Mutating a minibinder against ATP synthase subunit delta

The target is ATP synthase subunit delta from Flavobacteriaceae.

Target sequence: MAGSRAAIRYAKAILDLAHSKGVANEVNNDMDTIAATITGNAELTTFIGNPTTKVENKEKAVSEIFADVNGVTKNLFRLLLENKRFEILSAIASEYGRLFDEMNGMEKATVTTAFPMTPELEAKVLSKVLTLSNKKVVLENIVDPAIIGGFILRMGDQQYNASIANKLQVLKRELSN

Starting binder sequence: QVIIKLADGSEISFDFDYENESKEGLKEELDIKRQIVRNEPGFSESEIQRLLDELDEYERRVLNQ

The predicted pose of the binder on its target:
Amino acid sequence: MAGSRAAIRYAKAILDLAHSKGVANEVNNDMDTIAATITGNAELTTFIGNPTTKVENKEKAVSEIFADVNGVTKNLFRLLLENKRFEILSAIASEYGRLFDEMNGMEKATVTTAFPMTPELEAKVLSKVLTLSNKKVVLENIVDPAIIGGFILRMGDQQYNASIANKLQVLKRELSN
Amino acid sequence: QVIIKLADGSEISFDFDYENESKEGLKEELDIKRQIVRNEPGFSESEIQRLLDELDEYERRVLNQ
């Protein structure tokens, strides 16, 4: 289920330090940015994973791209330089977020929308989330035009399907015989 | 859990999953935490040494006994 064991151990160590220094949330924001930037950029993903690229060049590039991060986050980059493990940076960032949410008693929810979620739609989704959970919820938006419109909310074992695609399927069944 | 108080009154807390981690995994986690401590510019040399000593004592207690 989790990423590599190494990624988890790096993430745990960084979270322990960040939490002790009172910067766990700021570092979590850094980790979200790192994970999103790498997964959203195939060239960067390839660069970081390329074994022929010197680790010093990876560290230099990563430090330039993420220049405005907390010192604890920069400690992670130095650690990956020393251990030559930049290829797991994205996994570490994802595991940090998971461990951070667990520490804070947060519940993860995914919301699937046909288009990137607007603030108005987000408010509607969060309103529905509050009817389903008394915990703080972290939303992950998945864009899938196949749902046509509306949203699908998945949280733990619960799913709420308010998509246009589902409404059309329901109508199709009702009109058959 | 390893808790060390620093000279400025703050605390460093390192959490370990002693019950669910192999000895090899715990050693790797300890080594990573040692490296983070040594790389942290906000710690004095004496604070670094205290943190490393506490991590060494933790290792002795849980891996070598």

All structures and binding effects here are predicted rather than measured, and they may be mistaken.

Asp15Tyr replaces a binder loop residue whose backbone hydrogen-bonds to the target's Asp16. Does this candidate enhance binding to the target?

Prediction: Yes, it enhances binding and becomes the running best. Tyr15 keeps the same backbone bond, so the contacts leave the gain unexplained, though removing a negative charge near Asp16 may help.

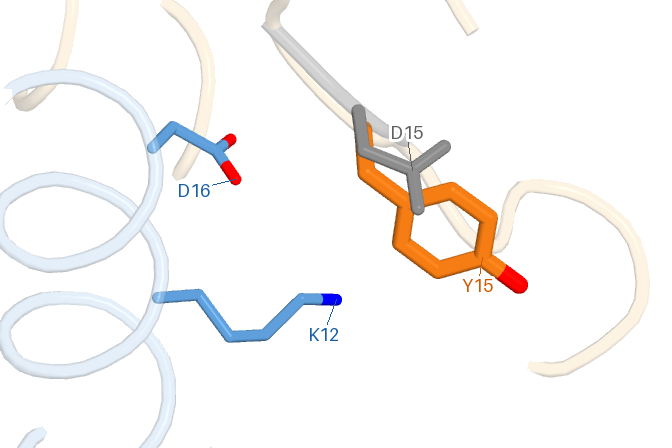
Asp15Tyr beside target Lys12 and Asp16, with the old side chain gray, the new one orange and target residues blue. Each close-up shows one of several predicted models, with close polar atoms joined by dashes; the text follows the consensus of the predictions, so the two can differ.

Glu28Phe, in the binder's first helix, replaces a glutamate that lies against the target's Arg9 and forms a salt bridge with it. Does this make a weaker binder?

Prediction: Yes, far weaker. The binder shifts, and Phe28 rests on target Ala6, Arg9 and Tyr10. New contacts here and elsewhere apparently cannot replace the charge pairing with Arg9.

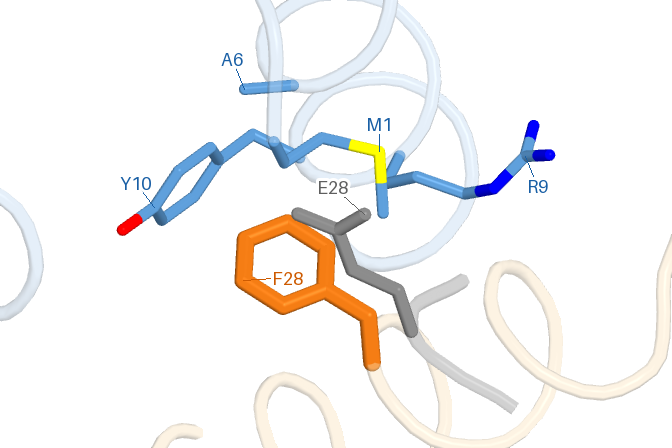
Glu28Phe with target Met1, Ala6, Arg9 and Tyr10, the old binder overlaid on the new pose.

Ser13Lys/Gly42Glu changes a second-strand serine, whose backbone bonds to the target's Ser20, and a loop glycine with no lasting contact. Does binding get worse or better?

Prediction: Better, most likely, and both mutations carry forward. Lys13 retains the backbone bond, while Glu42 forms a salt bridge with target Lys21, against which the binder's Glu40 stops packing. The new bridge may help, but neither mutation is tested alone.

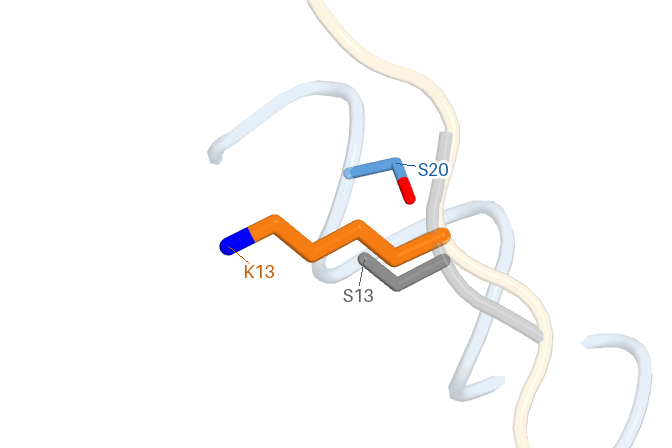
Ser13Lys beside target Ser20.

Lys33Arg alters a first-helix lysine that rests on the target's Ala13 and pairs with its Asp16. Gain, loss or no change?

Prediction: Loss. Arg33 makes the same contacts, so they do not explain the result. Its broader charged tip may fit this spot less comfortably.

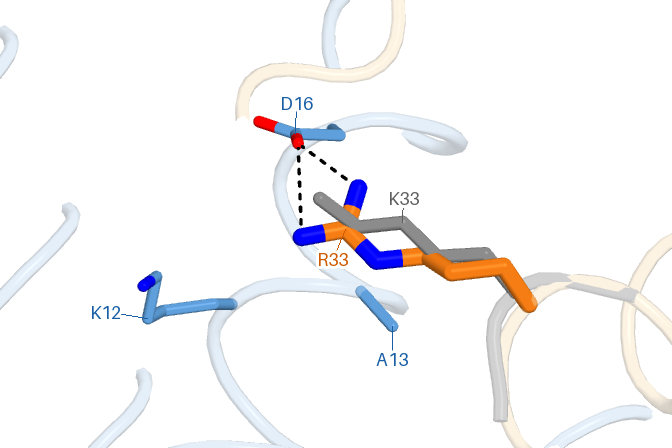
Lys33Arg with target Lys12, Ala13 and Asp16.

Tyr15Arg/Glu21Arg changes two binder loop residues. Tyr15 now lies against the target's Asp16 as well as bonding to it through the backbone, and Glu21 forms a salt bridge with target Arg9. Does this candidate enhance binding?

Prediction: No, it greatly reduces binding, and no reliable pose emerges. Placing an arginine opposite Arg9 plausibly turns attraction into repulsion, although Arg15 could contribute too.

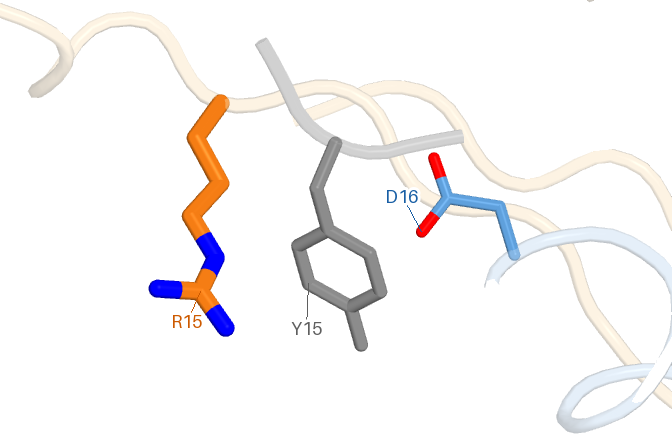
Tyr15Arg near target Asp16, the variant overlaid on the earlier pose.

Phe14Tyr/Ile36Val alters a second-strand residue resting on the target's Asp16 and a first-helix residue nestled among its Ala13, Ile14, Leu17 and Leu79. Is the result a weaker binder?

Prediction: Yes, much weaker. The binder moves, its contacts with target Ser20 and Asp16 give way, and Tyr14 meets target Glu122 and Leu126 instead. Val36 keeps a backbone bond to target Asn75 but packs only against Leu17. Either the added hydroxyl or poorer filling of the hydrophobic patch could be responsible.

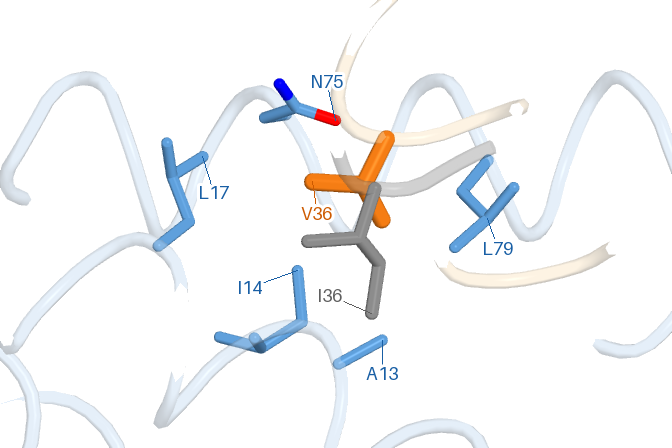
Ile36Val with target Ala13, Ile14, Leu17, Asn75 and Leu79, the old binder overlaid on the new pose.

Glu21Asp/Glu29Gly shortens the binder's loop partner for target Arg9 and removes a first-helix side chain that currently just grazes Arg9 and Lys12. Does binding get worse or better?

Prediction: Worse, most likely. Asp21 loses the salt bridge and only brushes target Arg5, while Gly29 hardly reaches Arg9. Aspartate may be too short, and glycine may also loosen the helix.

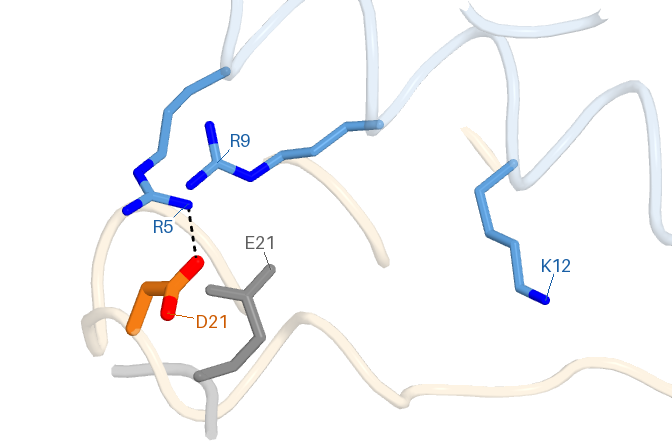
Glu21Asp with target Arg5, Arg9 and Lys12.

Glu42Arg reverses the charge of the binder loop residue paired with the target's Lys21. Gain, loss or no change?

Prediction: A large loss, with no dependable placement on the target. A positive side chain facing Lys21 probably meets repulsion.

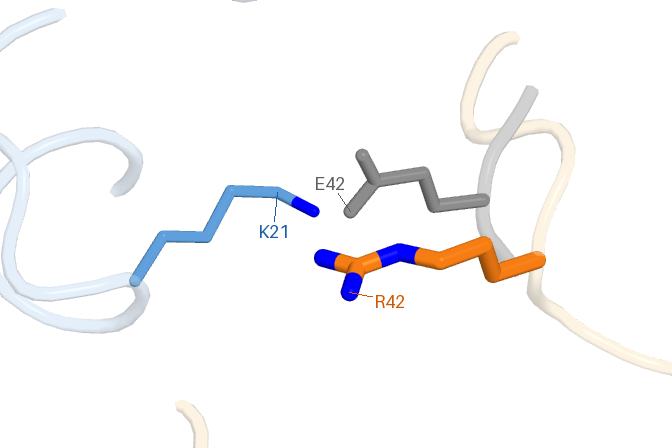
Glu42Arg near target Lys21.

Ile4Val/Glu11Val/Tyr15Asp/Glu42Gly changes two strand residues and restores two original loop residues. Ile4 has no steady contact, Glu11 skims the target's Ser20, Tyr15 sits against its Asp16, and Glu42 pairs with its Lys21. Does this candidate enhance binding?

Prediction: Yes, and it becomes the running best with all four mutations. The valines add no contacts, Asp15 keeps the backbone bond but brings like charges together, and Gly42 gives up the salt bridge. The binder's Glu40 settles against Lys21 again, while its Gly25 loses a backbone bond to target Arg9. These contacts do not account for the gain. Valine's preference for strands might steady the fold, and neither Tyr15 nor Glu42 appears essential.

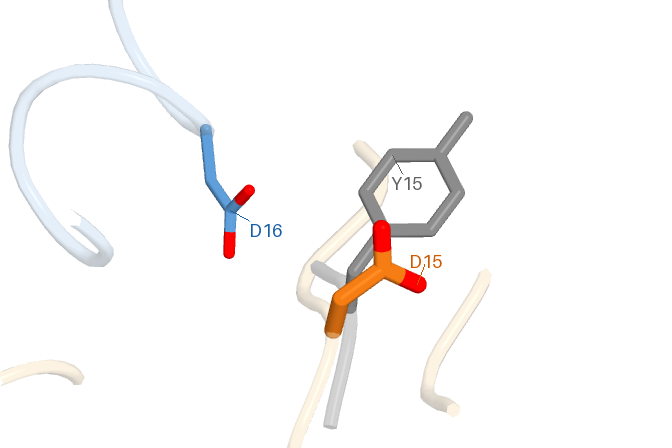
Tyr15Asp beside target Asp16.

Ile36Gln puts a polar side chain where the binder's isoleucine covers target Ala13, Ile14, Leu17 and Leu79. Does this make a weaker binder?

Prediction: Yes, far weaker. Gln36 hydrogen-bonds to the backbone of Ala13 but leaves Ile14, and the binder's Gln35 loses its bond to target Glu82. Burying an amide in this oily patch probably costs more than the new bond repays.

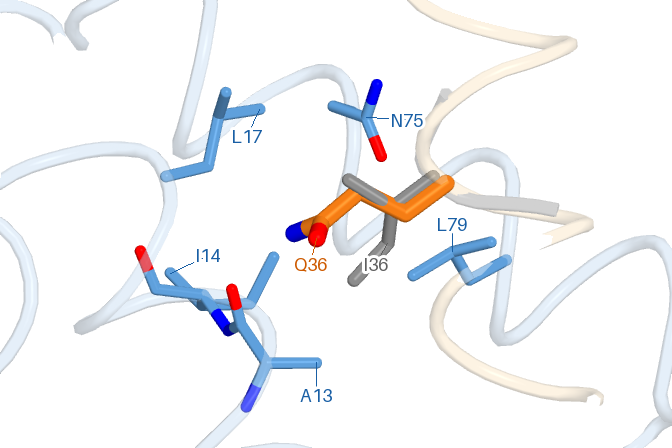
Ile36Gln with target Ala13, Ile14, Leu17, Asn75 and Leu79.

Glu29Ala/Lys33Leu/Gln35Arg/Glu40Ser runs along the binder's first helix into the following loop. Glu29, Lys33 and Glu40 form salt bridges with target Lys12, Asp16 and Lys21, respectively, and Gln35 hydrogen-bonds to target Glu82 and Asn83. Does binding get worse or better?

Prediction: Much worse, most likely, and the binder finds no convincing pose. Removing so much charge complementarity is a likely cause, but no single mutation can be blamed.

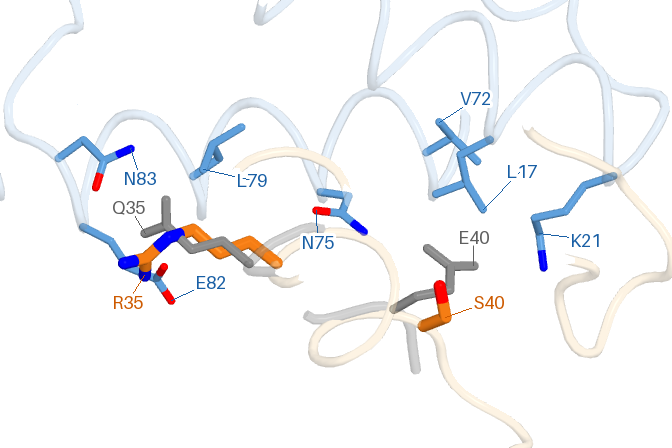
Gln35Arg and Glu40Ser near target Lys21, Asn75, Glu82 and Asn83, the variant overlaid on the earlier pose.

Lys13Arg changes the second-strand residue whose backbone bonds to the target's Ser20. Gain, loss or no change?

Prediction: Essentially no change, so the running best keeps Lys13. Arg13 preserves the bond, as might be expected of a contact made by the main chain.

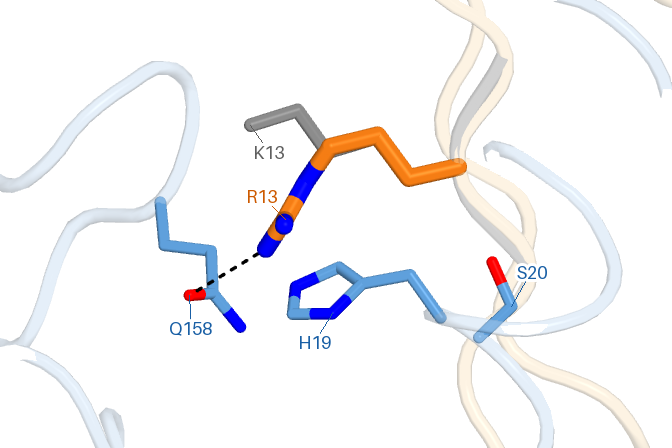
Lys13Arg with target His19, Ser20 and Gln158, the old binder overlaid on the new pose.

Phe16Trp/Glu40Gly changes two binder loop residues. Phe16 lightly touches the target's Lys12, while Glu40 pairs with its Lys21 and hydrogen-bonds to its Asn75. Does this candidate enhance binding?

Prediction: No, it sharply reduces binding. The pose changes, Trp16 grazes target Lys136, and Gly40 only brushes Asn75 and Arg78. The binder's backbone bonds to target Ser20 and Asp16 disappear. Losing the glutamate anchor may be the cause, as may the bulkier ring.

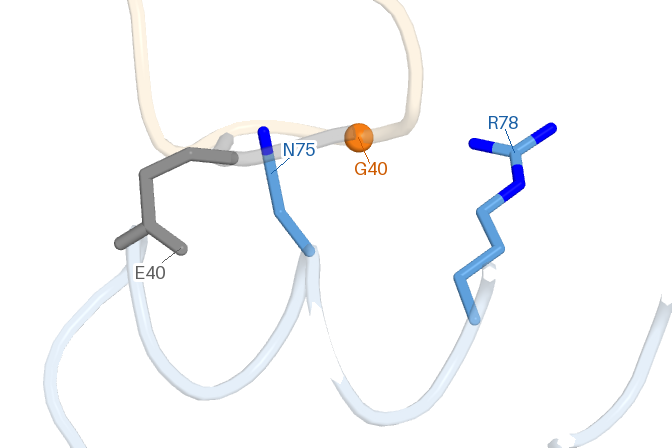
Glu40Gly with target Asn75 and Arg78, the old binder overlaid on the new pose.

Ser10Thr/Glu47Asp changes residues in the binder's second strand and second helix, neither in regular contact with the target. Is the result a weaker binder?

Prediction: No, a stronger one, and both mutations join the running best. Thr10 just reaches target Ser20, the binder's Ile12 stops packing there, and Asp47 makes no steady contact. The interface offers no clear explanation, though threonine generally suits strands.

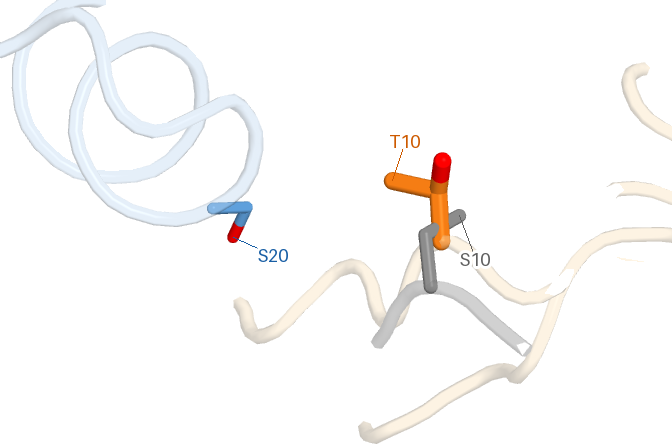
Ser10Thr beside target Ser20.

Val11Ala/Phe14Glu alters the second strand, where Val11 skims the target's Ser20 and Phe14 rests on its Asp16. Does binding get worse or better?

Prediction: Far worse, most likely, with no trustworthy pose. Glu14 would replace a packing ring with a negative charge beside Asp16, and alanine may also weaken the strand.

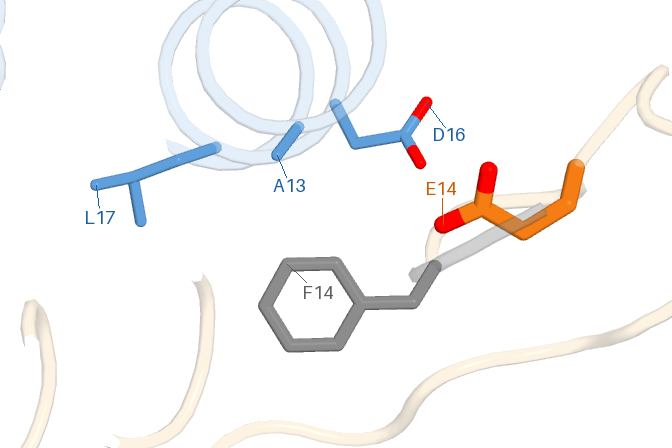
Phe14Glu near target Ala13, Asp16 and Leu17, the variant overlaid on the earlier pose.

Phe16Tyr/Ile36Met changes the binder's loop ring that grazes target Lys12 and the helix residue now packed against target Ala13 and Leu17. Gain, loss or no change?

Prediction: Loss. Met36 also reaches target Ile14 and Leu79, but Tyr16 has no lasting contact and the binder's Glu29 loses its salt bridge to Lys12. Methionine's flexibility might offset its wider reach, or the tyrosine might disturb the loop.

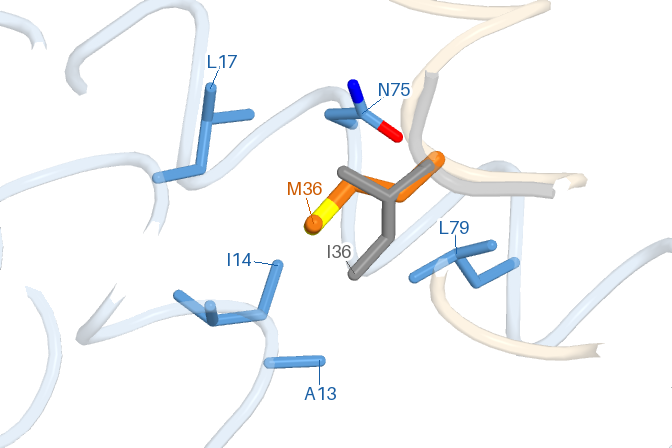
Ile36Met with target Ala13, Ile14, Leu17, Asn75 and Leu79.

Phe16Asn/Glu29Tyr replaces that same loop ring and the first-helix glutamate paired with the target's Lys12. Does this candidate enhance binding?

Prediction: No, it reduces binding. Asn16 makes no steady contact, Tyr29 lies against target Arg9 and Lys12, and the binder's Tyr18 also meets Arg9. Packing may be a poor substitute for the salt bridge, though losing Phe16 could matter too.

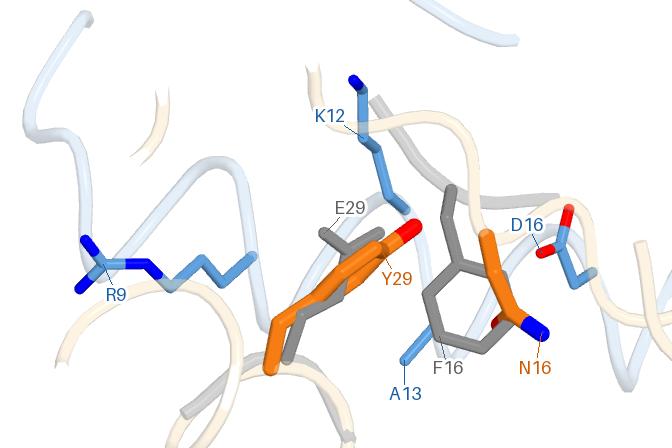
Phe16Asn/Glu29Tyr with target Arg9, Lys12, Ala13 and Asp16.

Which design comes out best overall? It is the one carrying Ile4Val/Ser10Thr/Glu11Val/Ser13Lys/Glu47Asp, which has a confidently modelled interface and is predicted to bind far better than the start.

Final binder sequence: QVIVKLADGTVIKFDFDYENESKEGLKEELDIKRQIVRNEPGFSESDIQRLLDELDEYERRVLNQ

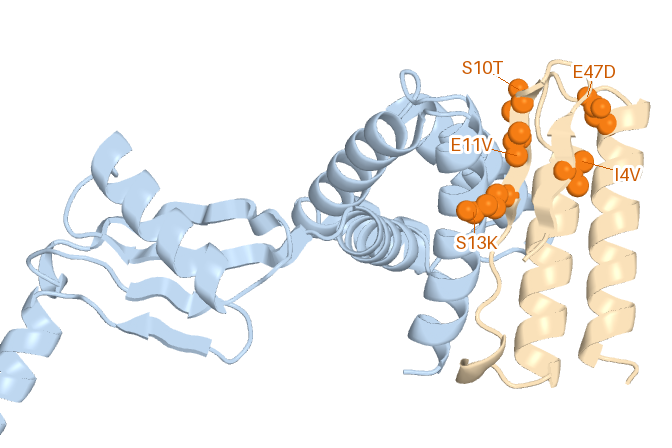
The final complex, with the target pale blue, the binder pale orange and side chains that differ from the start as orange spheres.

What does this target want from a binder? The predictions favor a hydrophobic center ringed by matched charges. Binder Ile36 covers target Ala13 and Leu17, supported by Phe43 on Leu17 and Ile32 on Arg9 and Tyr10. Binder glutamates at 21 and 28 meet target Arg9, while those at 29 and 40 meet Lys12 and Lys21. Target Asp16 is best served by the binder's Lys33 and Phe14. The amides of binder Gln35 and Asn39 bond to target Glu82, and the backbone at binder positions 13 and 15 holds Ser20 and Asp16, tolerating more than one side chain.

The predictions disfavor glutamine at binder position 36, phenylalanine at 28, and arginine at 33 or 42. They also argue against disturbing Phe14, Phe16 or the glutamates at 21, 29 and 40, although that evidence comes from combined mutations. The retained changes lie at the rim or away from the target, so the favored approach is to preserve the central contacts and refine the positions around them.